The target was an HTH cro/C1-type domain-containing protein from Alphaproteobacteria.

Target sequence: MTPSQCRAARALVAMSQDRLAEASGVAKRTIASFEKEGRQPYERTIAALRDALESAGVEFIAENGGGAGVRLKNGVE

Starting nanobody, numbered sequentially rather than by an antibody scheme: EVQLVESGGGLVQPGRSLTLSCAASGSISDSDGLGWYRQAPGKQRELVAAIIEESTYYADSVKGRFTISRDNAKNSIYLQMNSLRPEDTALYYCARRLASNPSRLYWGQGTQVTVSS

Predicted starting complex, target first:
């Protein structure tokens, strides 16, 4: 999960950085630094952020013919 | 009930600019998740740009050419599209997820953008 994917995912599910911090257990300052392309967090920290966003309804798209991206698991509610 | 209505699409020449607008039926919050998607014939719908609070995202294919913005006073979301290319031809949709009810995602009906000489 890239910083850009994290910003996209939060917008797709209407999650502020504060809300993502609550949902993931990751400090808001860590999220803010990651999204500004600052320090790379530990892999377990990235996994916690990704898991919280996936639980909220996001799917992260691997680099398989279209580049890395994000989409909603269910495109219509 | 939330409604979104896109406008501003049309036929334009390569290298030109176009501004898409999306009018929301209710007040827009900075905490709402807002985005523009596009779908070209025979392709899956793809996220083009998104915004929440001060955070923005752009797909690599449009980065540096497109700008998403929000005007809460006008209940509107915009996509400024510069340096348009034939591959930008698609049906463009705005989407909104309300911070107050994030279980629901709302879509517009779409506006067609065609880039051709």
């Amino acid at each position: 999960m890239t910083p850009s994917q994290c910003r996209a995912a939060r917008a797709l599910v209407a999650m502020s950085q504060d809300r993502l911090a609550e949902a993931s257990g990751v400090a808001k300052r860590t999220i803010a630094s990651f999204e500004k392309e600052g320090r790379q967090p530990y892999e377990r920290t990235i996994a916690a952020l990704r898991d919280a966003l996936e639980s909220a309804g996001v799917e992260f798209i691997a680099e398989n013919g279209g580049g890395a991206g994000v989409r909603l698991k269910n495109g219509v509610e | 009930e939330v409604q979104l209505v896109e406008s501003g699409g049309g036929l334009v020449q390569p290298g030109r600019s176009l501004t898409l607008s999306c009018a929301a039926s209710g007040s827009i919050s900075d905490s709402d998740g807002l985005g523009w998607y596009r779908q070209a014939p025979g392709k899956q719908r793809e996220l083009v740009a998104a915004i929440i609070e001060e955070s923005t995202y752009y797909a690599d294919s449009v980065k540096g050419r497109f700008t998403i913005s929000r005007d809460n006073a006008k209940n509107s979301i915009y996509l400024q599209m510069n340096s348009l290319r034939p591959e930008d031809t698609a049906l463009y949709y705005c989407a909104r997820r309300l911070a107050s009810n994030p279980s629901r995602l709302y879509w517009g009906q779409g506006t067609q953008v065609t880039v051709s000489s």

All structures and outcomes described here were predicted by computation, and none was measured.

The first step, R97->F in the binder's CDR3, gave a poorer predicted binder. The arginine had hydrogen-bonded to the backbone of target L12 and rested against V13 and A14. Phenylalanine offered neither a hydrogen-bond donor nor a flexible, charged chain, which may have mattered, although the variant could not be placed reliably on the target. The starting design remained the parent sequence.

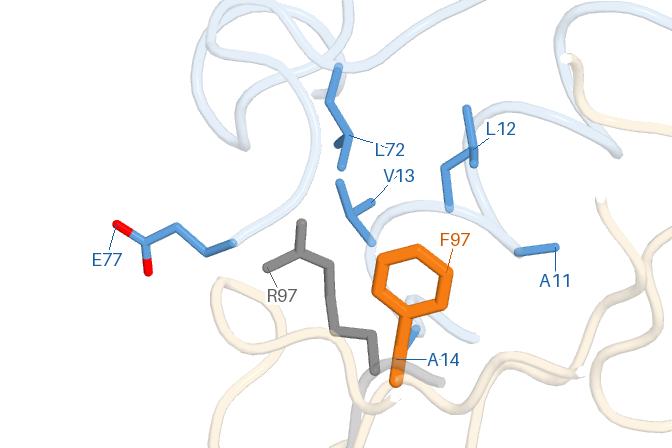
R97->F near target L12, V13 and A14, with the old side chain gray, the new one orange and target residues blue. Dashes in these pictures mark polar contacts in a single prediction; the description keeps to bonds found in a majority of the models.

S103->D, also in CDR3, left predicted binding about the same and was not kept. Neither serine nor aspartate made lasting contact with the target, so the added negative charge apparently had no partner.

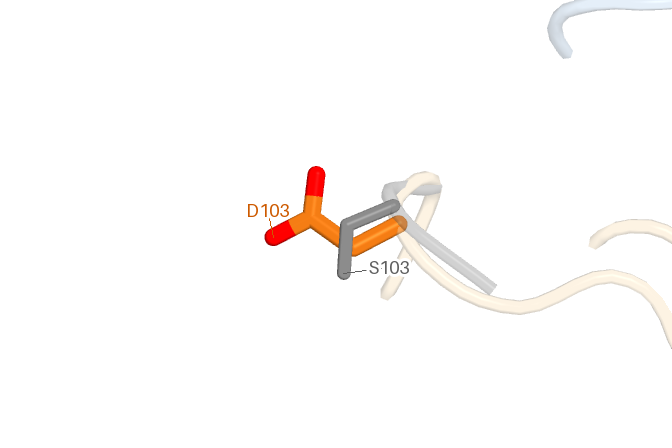
S103->D, with no target residue near enough to be drawn.

With A99->S, the nanobody was a comparable predicted binder. Both small side chains only grazed target A14 from this CDR3 position. Binder W107 gained a contact with target V76, to no evident benefit, and the parent sequence stayed as it was.

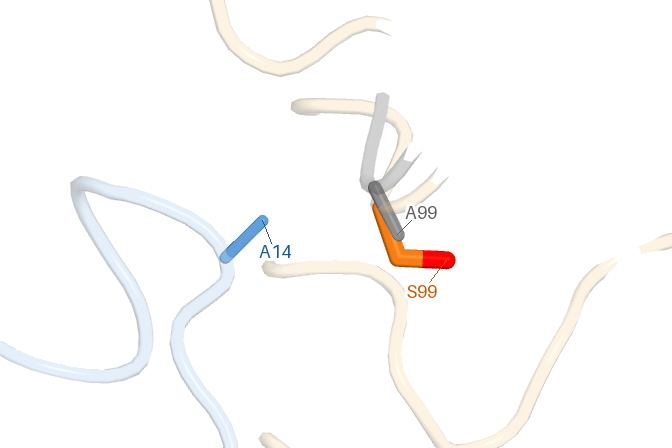
A99->S beside target A14.

A99->Y produced a better predicted binder. Where alanine had hardly reached the target, tyrosine lay against target R19 and hydrogen-bonded to it through its own backbone. An aromatic ring offers a broad face to an arginine side chain, which plausibly explained the gain, though binder R45 and W107 also picked up contacts with target V76. This variant became the parent sequence.

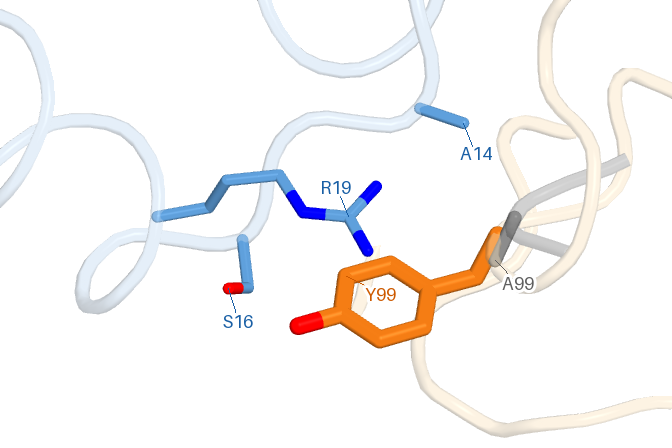
A99->Y with target A14, S16 and R19.

The pair L34->T + S55->N made a far poorer predicted binder and was dropped. In CDR1, L34 had only brushed target A11, whereas S55 in CDR2 had sat against target R7 and hydrogen-bonded to R10 and E35. The larger asparagine may have fitted badly among those residues, but no dependable complex emerged, and the two changes could not be separated.

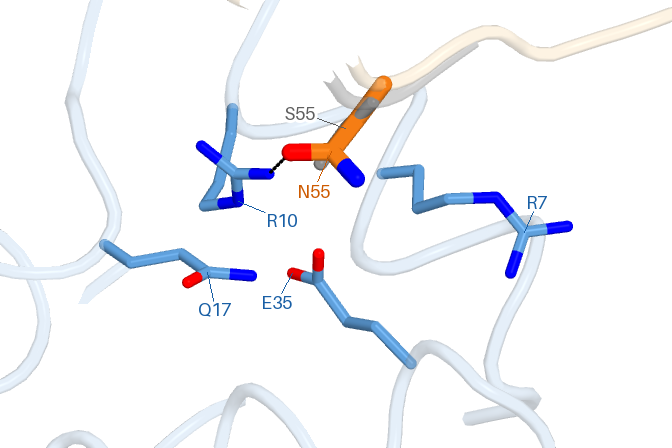
S55->N among target R7, R10, Q17 and E35.

After L105->M in CDR3, the design was neither a better nor a poorer predicted binder. Leucine had skimmed target L72, and methionine extended that faint contact to L12 and E77. The position seemed too peripheral for this hydrophobic exchange to matter, and leucine stayed.

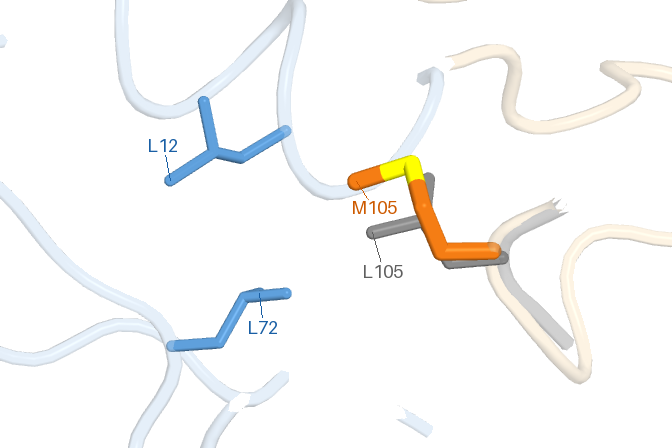
L105->M near target L12 and L72.

Y57->P + R97->N yielded a poorer predicted binder. In CDR2, Y57 had covered target S4 and A8, while proline met A11 instead. The shorter N97 still touched target A14 but hydrogen-bonded to the backbone of V13 rather than L12. The nanobody shifted, bringing its Y37 against target L12 and L72, with a hydrogen bond to the L12 backbone. Meanwhile, target R10 lost both its contact with binder I52 and its salt bridge with binder E53. Either change could have been responsible, and neither was kept.

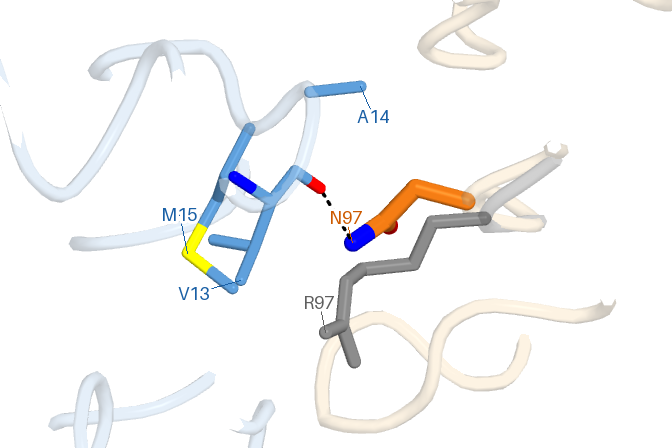
R97->N near target V13, A14 and M15, with the old binder laid onto the new pose.

A far poorer predicted binder came from S55->Y + P102->L, which was set aside. Tyrosine put a large ring where serine had fitted among target R7, R10 and E35, and leucine replaced a rigid CDR3 proline lying at the edge of target V13, A14 and R19. Crowding and altered loop shape were both possible causes, but there was no trustworthy arrangement from which to judge.

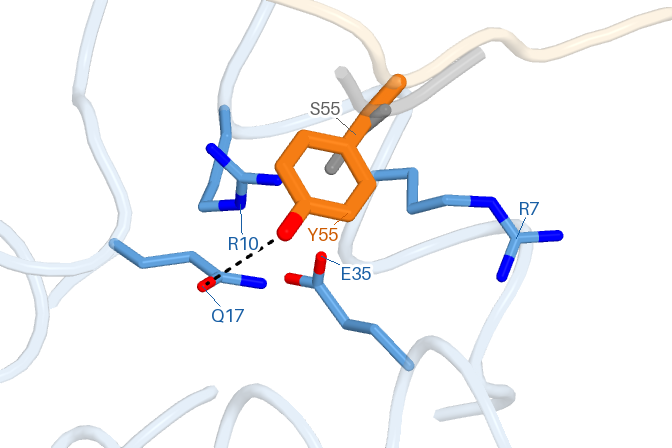
S55->Y with target R7, R10, Q17 and E35.

G33->L + Y99->F was a much poorer predicted binder, and the parent sequence stood. G33 in CDR1 had been just within reach of target A11 and A14, perhaps with too little room for leucine. Phenylalanine retained the ring that had met target R19 but lacked its hydroxyl. The modelled complex was too uncertain to show which change did the harm.

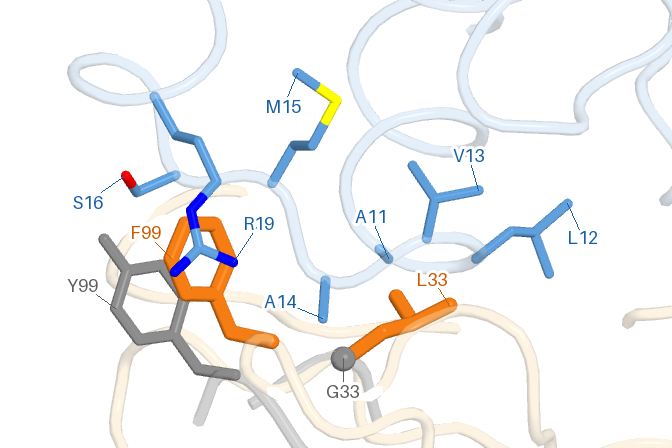
G33->L + Y99->F near target A11, A14 and R19, with the variant laid onto the earlier design's pose.

The single CDR2 change I52->F gave a far poorer predicted binder. Isoleucine had nestled among target R10, A11, A14 and M15, at the end of a helix and the start of the following loop. With phenylalanine the nanobody found no convincing placement, suggesting that this spot suited a compact, branched side chain better than a broad ring. I52 was retained.

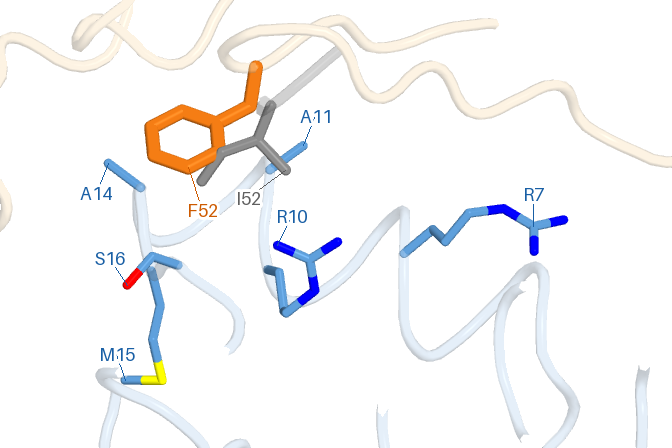
I52->F among target R10, A11, A14 and M15.

R97->K resulted in a roughly equivalent predicted binder and was not carried forward. Lysine lay along target L12, V13 and A14 without arginine's hydrogen bond to the L12 backbone. That bond therefore appeared dispensable when a long, positively charged side chain remained.

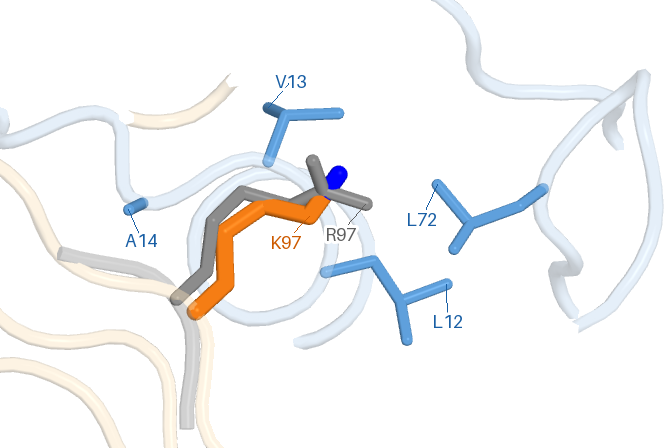
R97->K alongside target L12, V13 and A14.

R97->Q made the nanobody a far poorer predicted binder, so arginine stayed. No reliable interface replaced the old contacts with target L12, V13 and A14. Glutamine can donate hydrogen bonds but is shorter and neutral, which pointed to reach or charge as the requirement. A positive group would suit the backbone carbonyls exposed at the end of a helix.

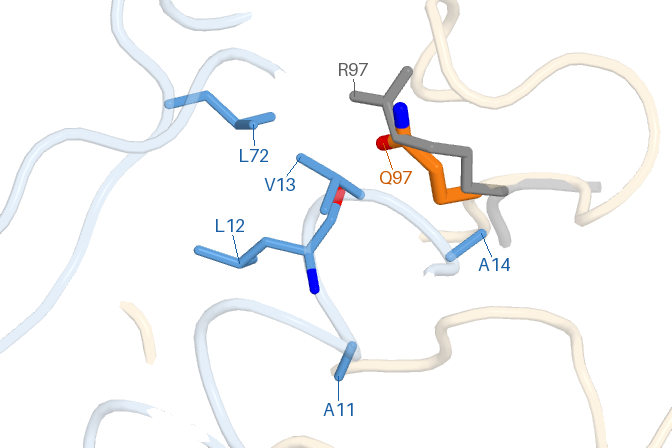
R97->Q near target L12, V13, A14 and L72.

With S55->A + S103->N, the design became a far better predicted binder and the new parent sequence. Alanine kept the contact with target R7 but gave up serine's hydrogen bonds to R10 and E35. The nanobody resettled, adding contacts from its A50, I52 and E53 to target A11, S16 and Q17, respectively. Binder R45 and L47 left target V76 and L12, and the backbone of binder T56 lost its hydrogen bond to target R7. Position 103 had no stable contact before or after, so a closer CDR2 fit around the small alanine was the likelier cause, though neither change was tested alone.

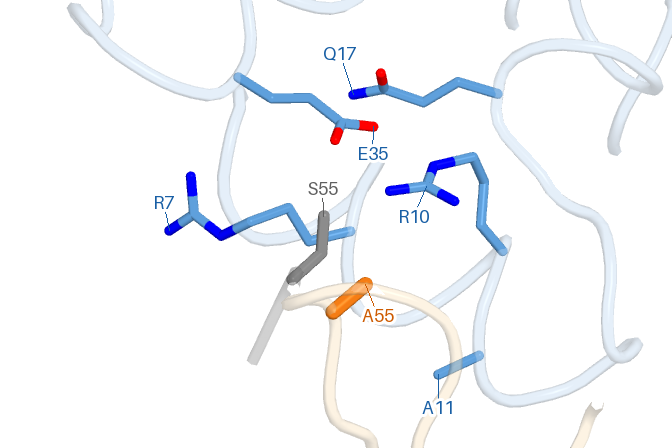
S55->A among target R7, R10, A11, Q17 and E35.

P102->F gave a poorer predicted binder and was discarded. Proline had scarcely reached target R19, whereas phenylalanine pressed against both A14 and R19. The added contact did not explain the result; proline may have helped to hold CDR3 in shape.

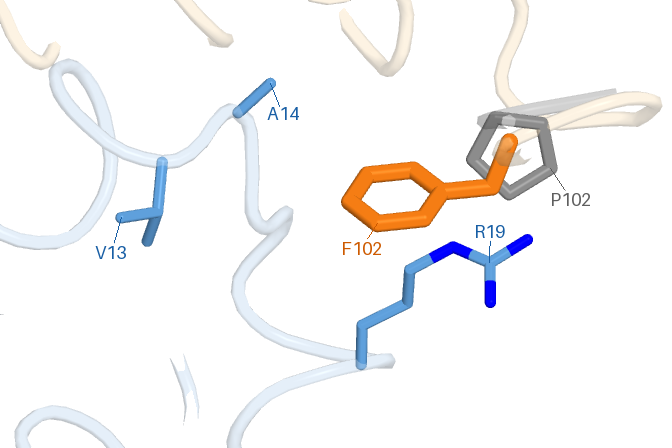
P102->F beside target V13, A14 and R19.

Y99->D + P102->E led to a poorer predicted binder. Acidic side chains might have been expected to pair with target R19, but no salt bridge formed. Tyrosine's packing against target S16 and R19, and its backbone hydrogen bond, gave way to a glancing contact with R19, while E102 had no consistent partner. Lost aromatic packing was a plausible cause, as was loss of the proline, and both parent residues stayed.

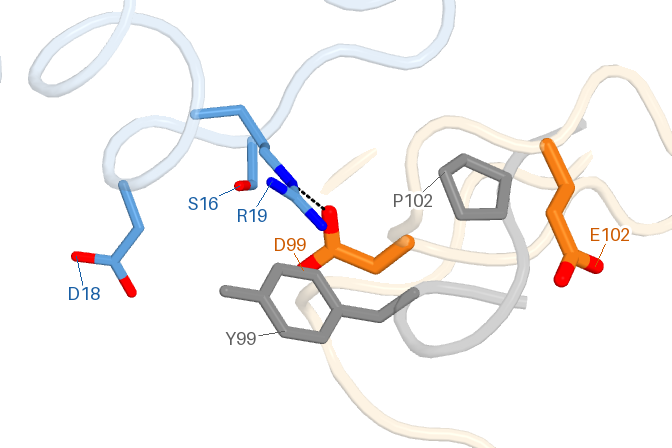
Y99->D + P102->E with target S16, D18 and R19.

A55->D was a far poorer predicted binder than the parent sequence and was not adopted. Aspartate still touched target R7 and formed a salt bridge with R10, but it sat close to the like charge of target E35. As the nanobody moved, its E53 lost its own bridge to R10, and binder A50 and I52 parted from target A11 and S16. Renewed contacts from binder L47 and R97 to target L12 evidently did not compensate. The change seemed to trade one salt bridge for another while adding repulsion.

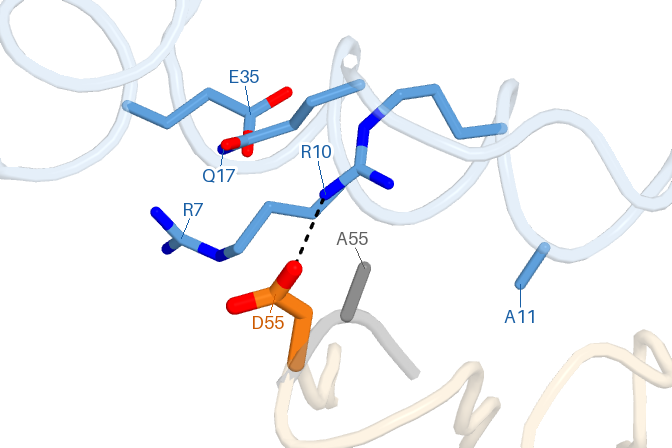
A55->D among target R7, R10 and E35.

I52->L + A55->D also gave a far poorer predicted binder, leaving the parent sequence in place. Aspartate again paired with target R10 near E35, and binder E53 again lost its salt bridge in a shifted complex. Leucine kept target A11 and M15 and gained R10, but lacked isoleucine's contacts with A14 and S16. Because A55->D alone had caused a large decline, leucine's own effect remained unclear.

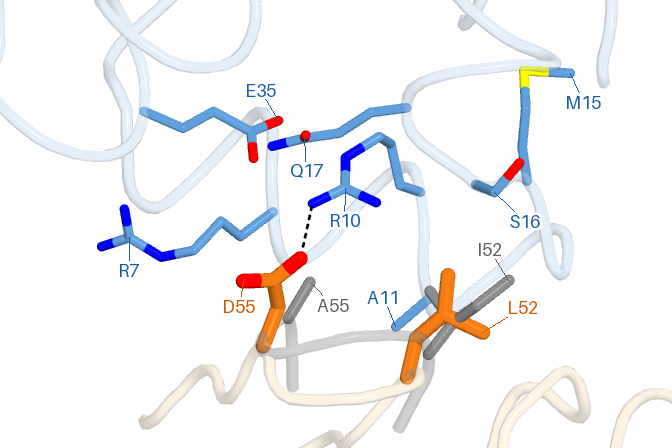
I52->L + A55->D with target R7, R10, A11, M15 and E35.

The best design overall carried S55->A + A99->Y + S103->N. It was a far better predicted binder than the starting nanobody, with an interface modelled at moderate confidence.

Final sequence: EVQLVESGGGLVQPGRSLTLSCAASGSISDSDGLGWYRQAPGKQRELVAAIIEEATYYADSVKGRFTISRDNAKNSIYLQMNSLRPEDTALYYCARRLYSNPNRLYWGQGTQVTVSS

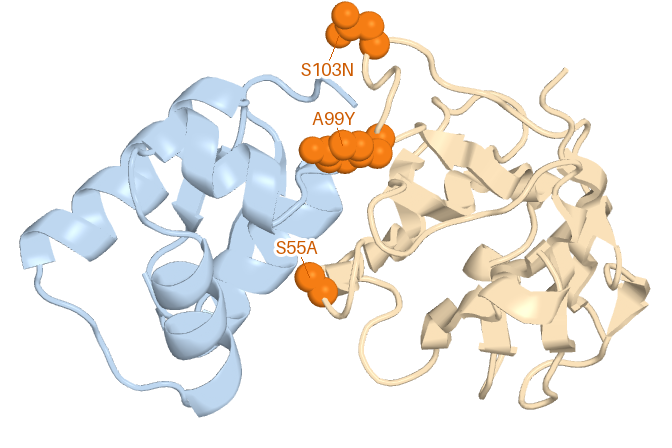
The whole final complex, with the target pale blue, the binder pale orange and side chains that differ from the start as orange spheres.

The predictions favored a binder that fitted CDR2 closely against the target from R7 to Q17. Branched, aliphatic I52 covered target A11, A14, M15 and S16, while acidic E53 paired with target R10 and hydrogen-bonded to the backbone of Q17. Small A50 and A55 met target A11 and R7, and aromatic Y57 spanned target A8, A11, L12 and V70. In CDR3, they favored a long, positive side chain at 97, near target A14, and tyrosine at 99 against target S16 and R19. The single changes at binder positions 103 and 105 made little difference.

The predictions argued against phenylalanine at binder positions 52 and 102, neutral replacements at 97 and aspartate at 55, close to target E35. Larger neutral residues at 55 also fared badly, though only in paired changes. A new salt bridge or extra contact was not enough to improve predicted binding, and preserving the close CDR2 fit appeared to matter more.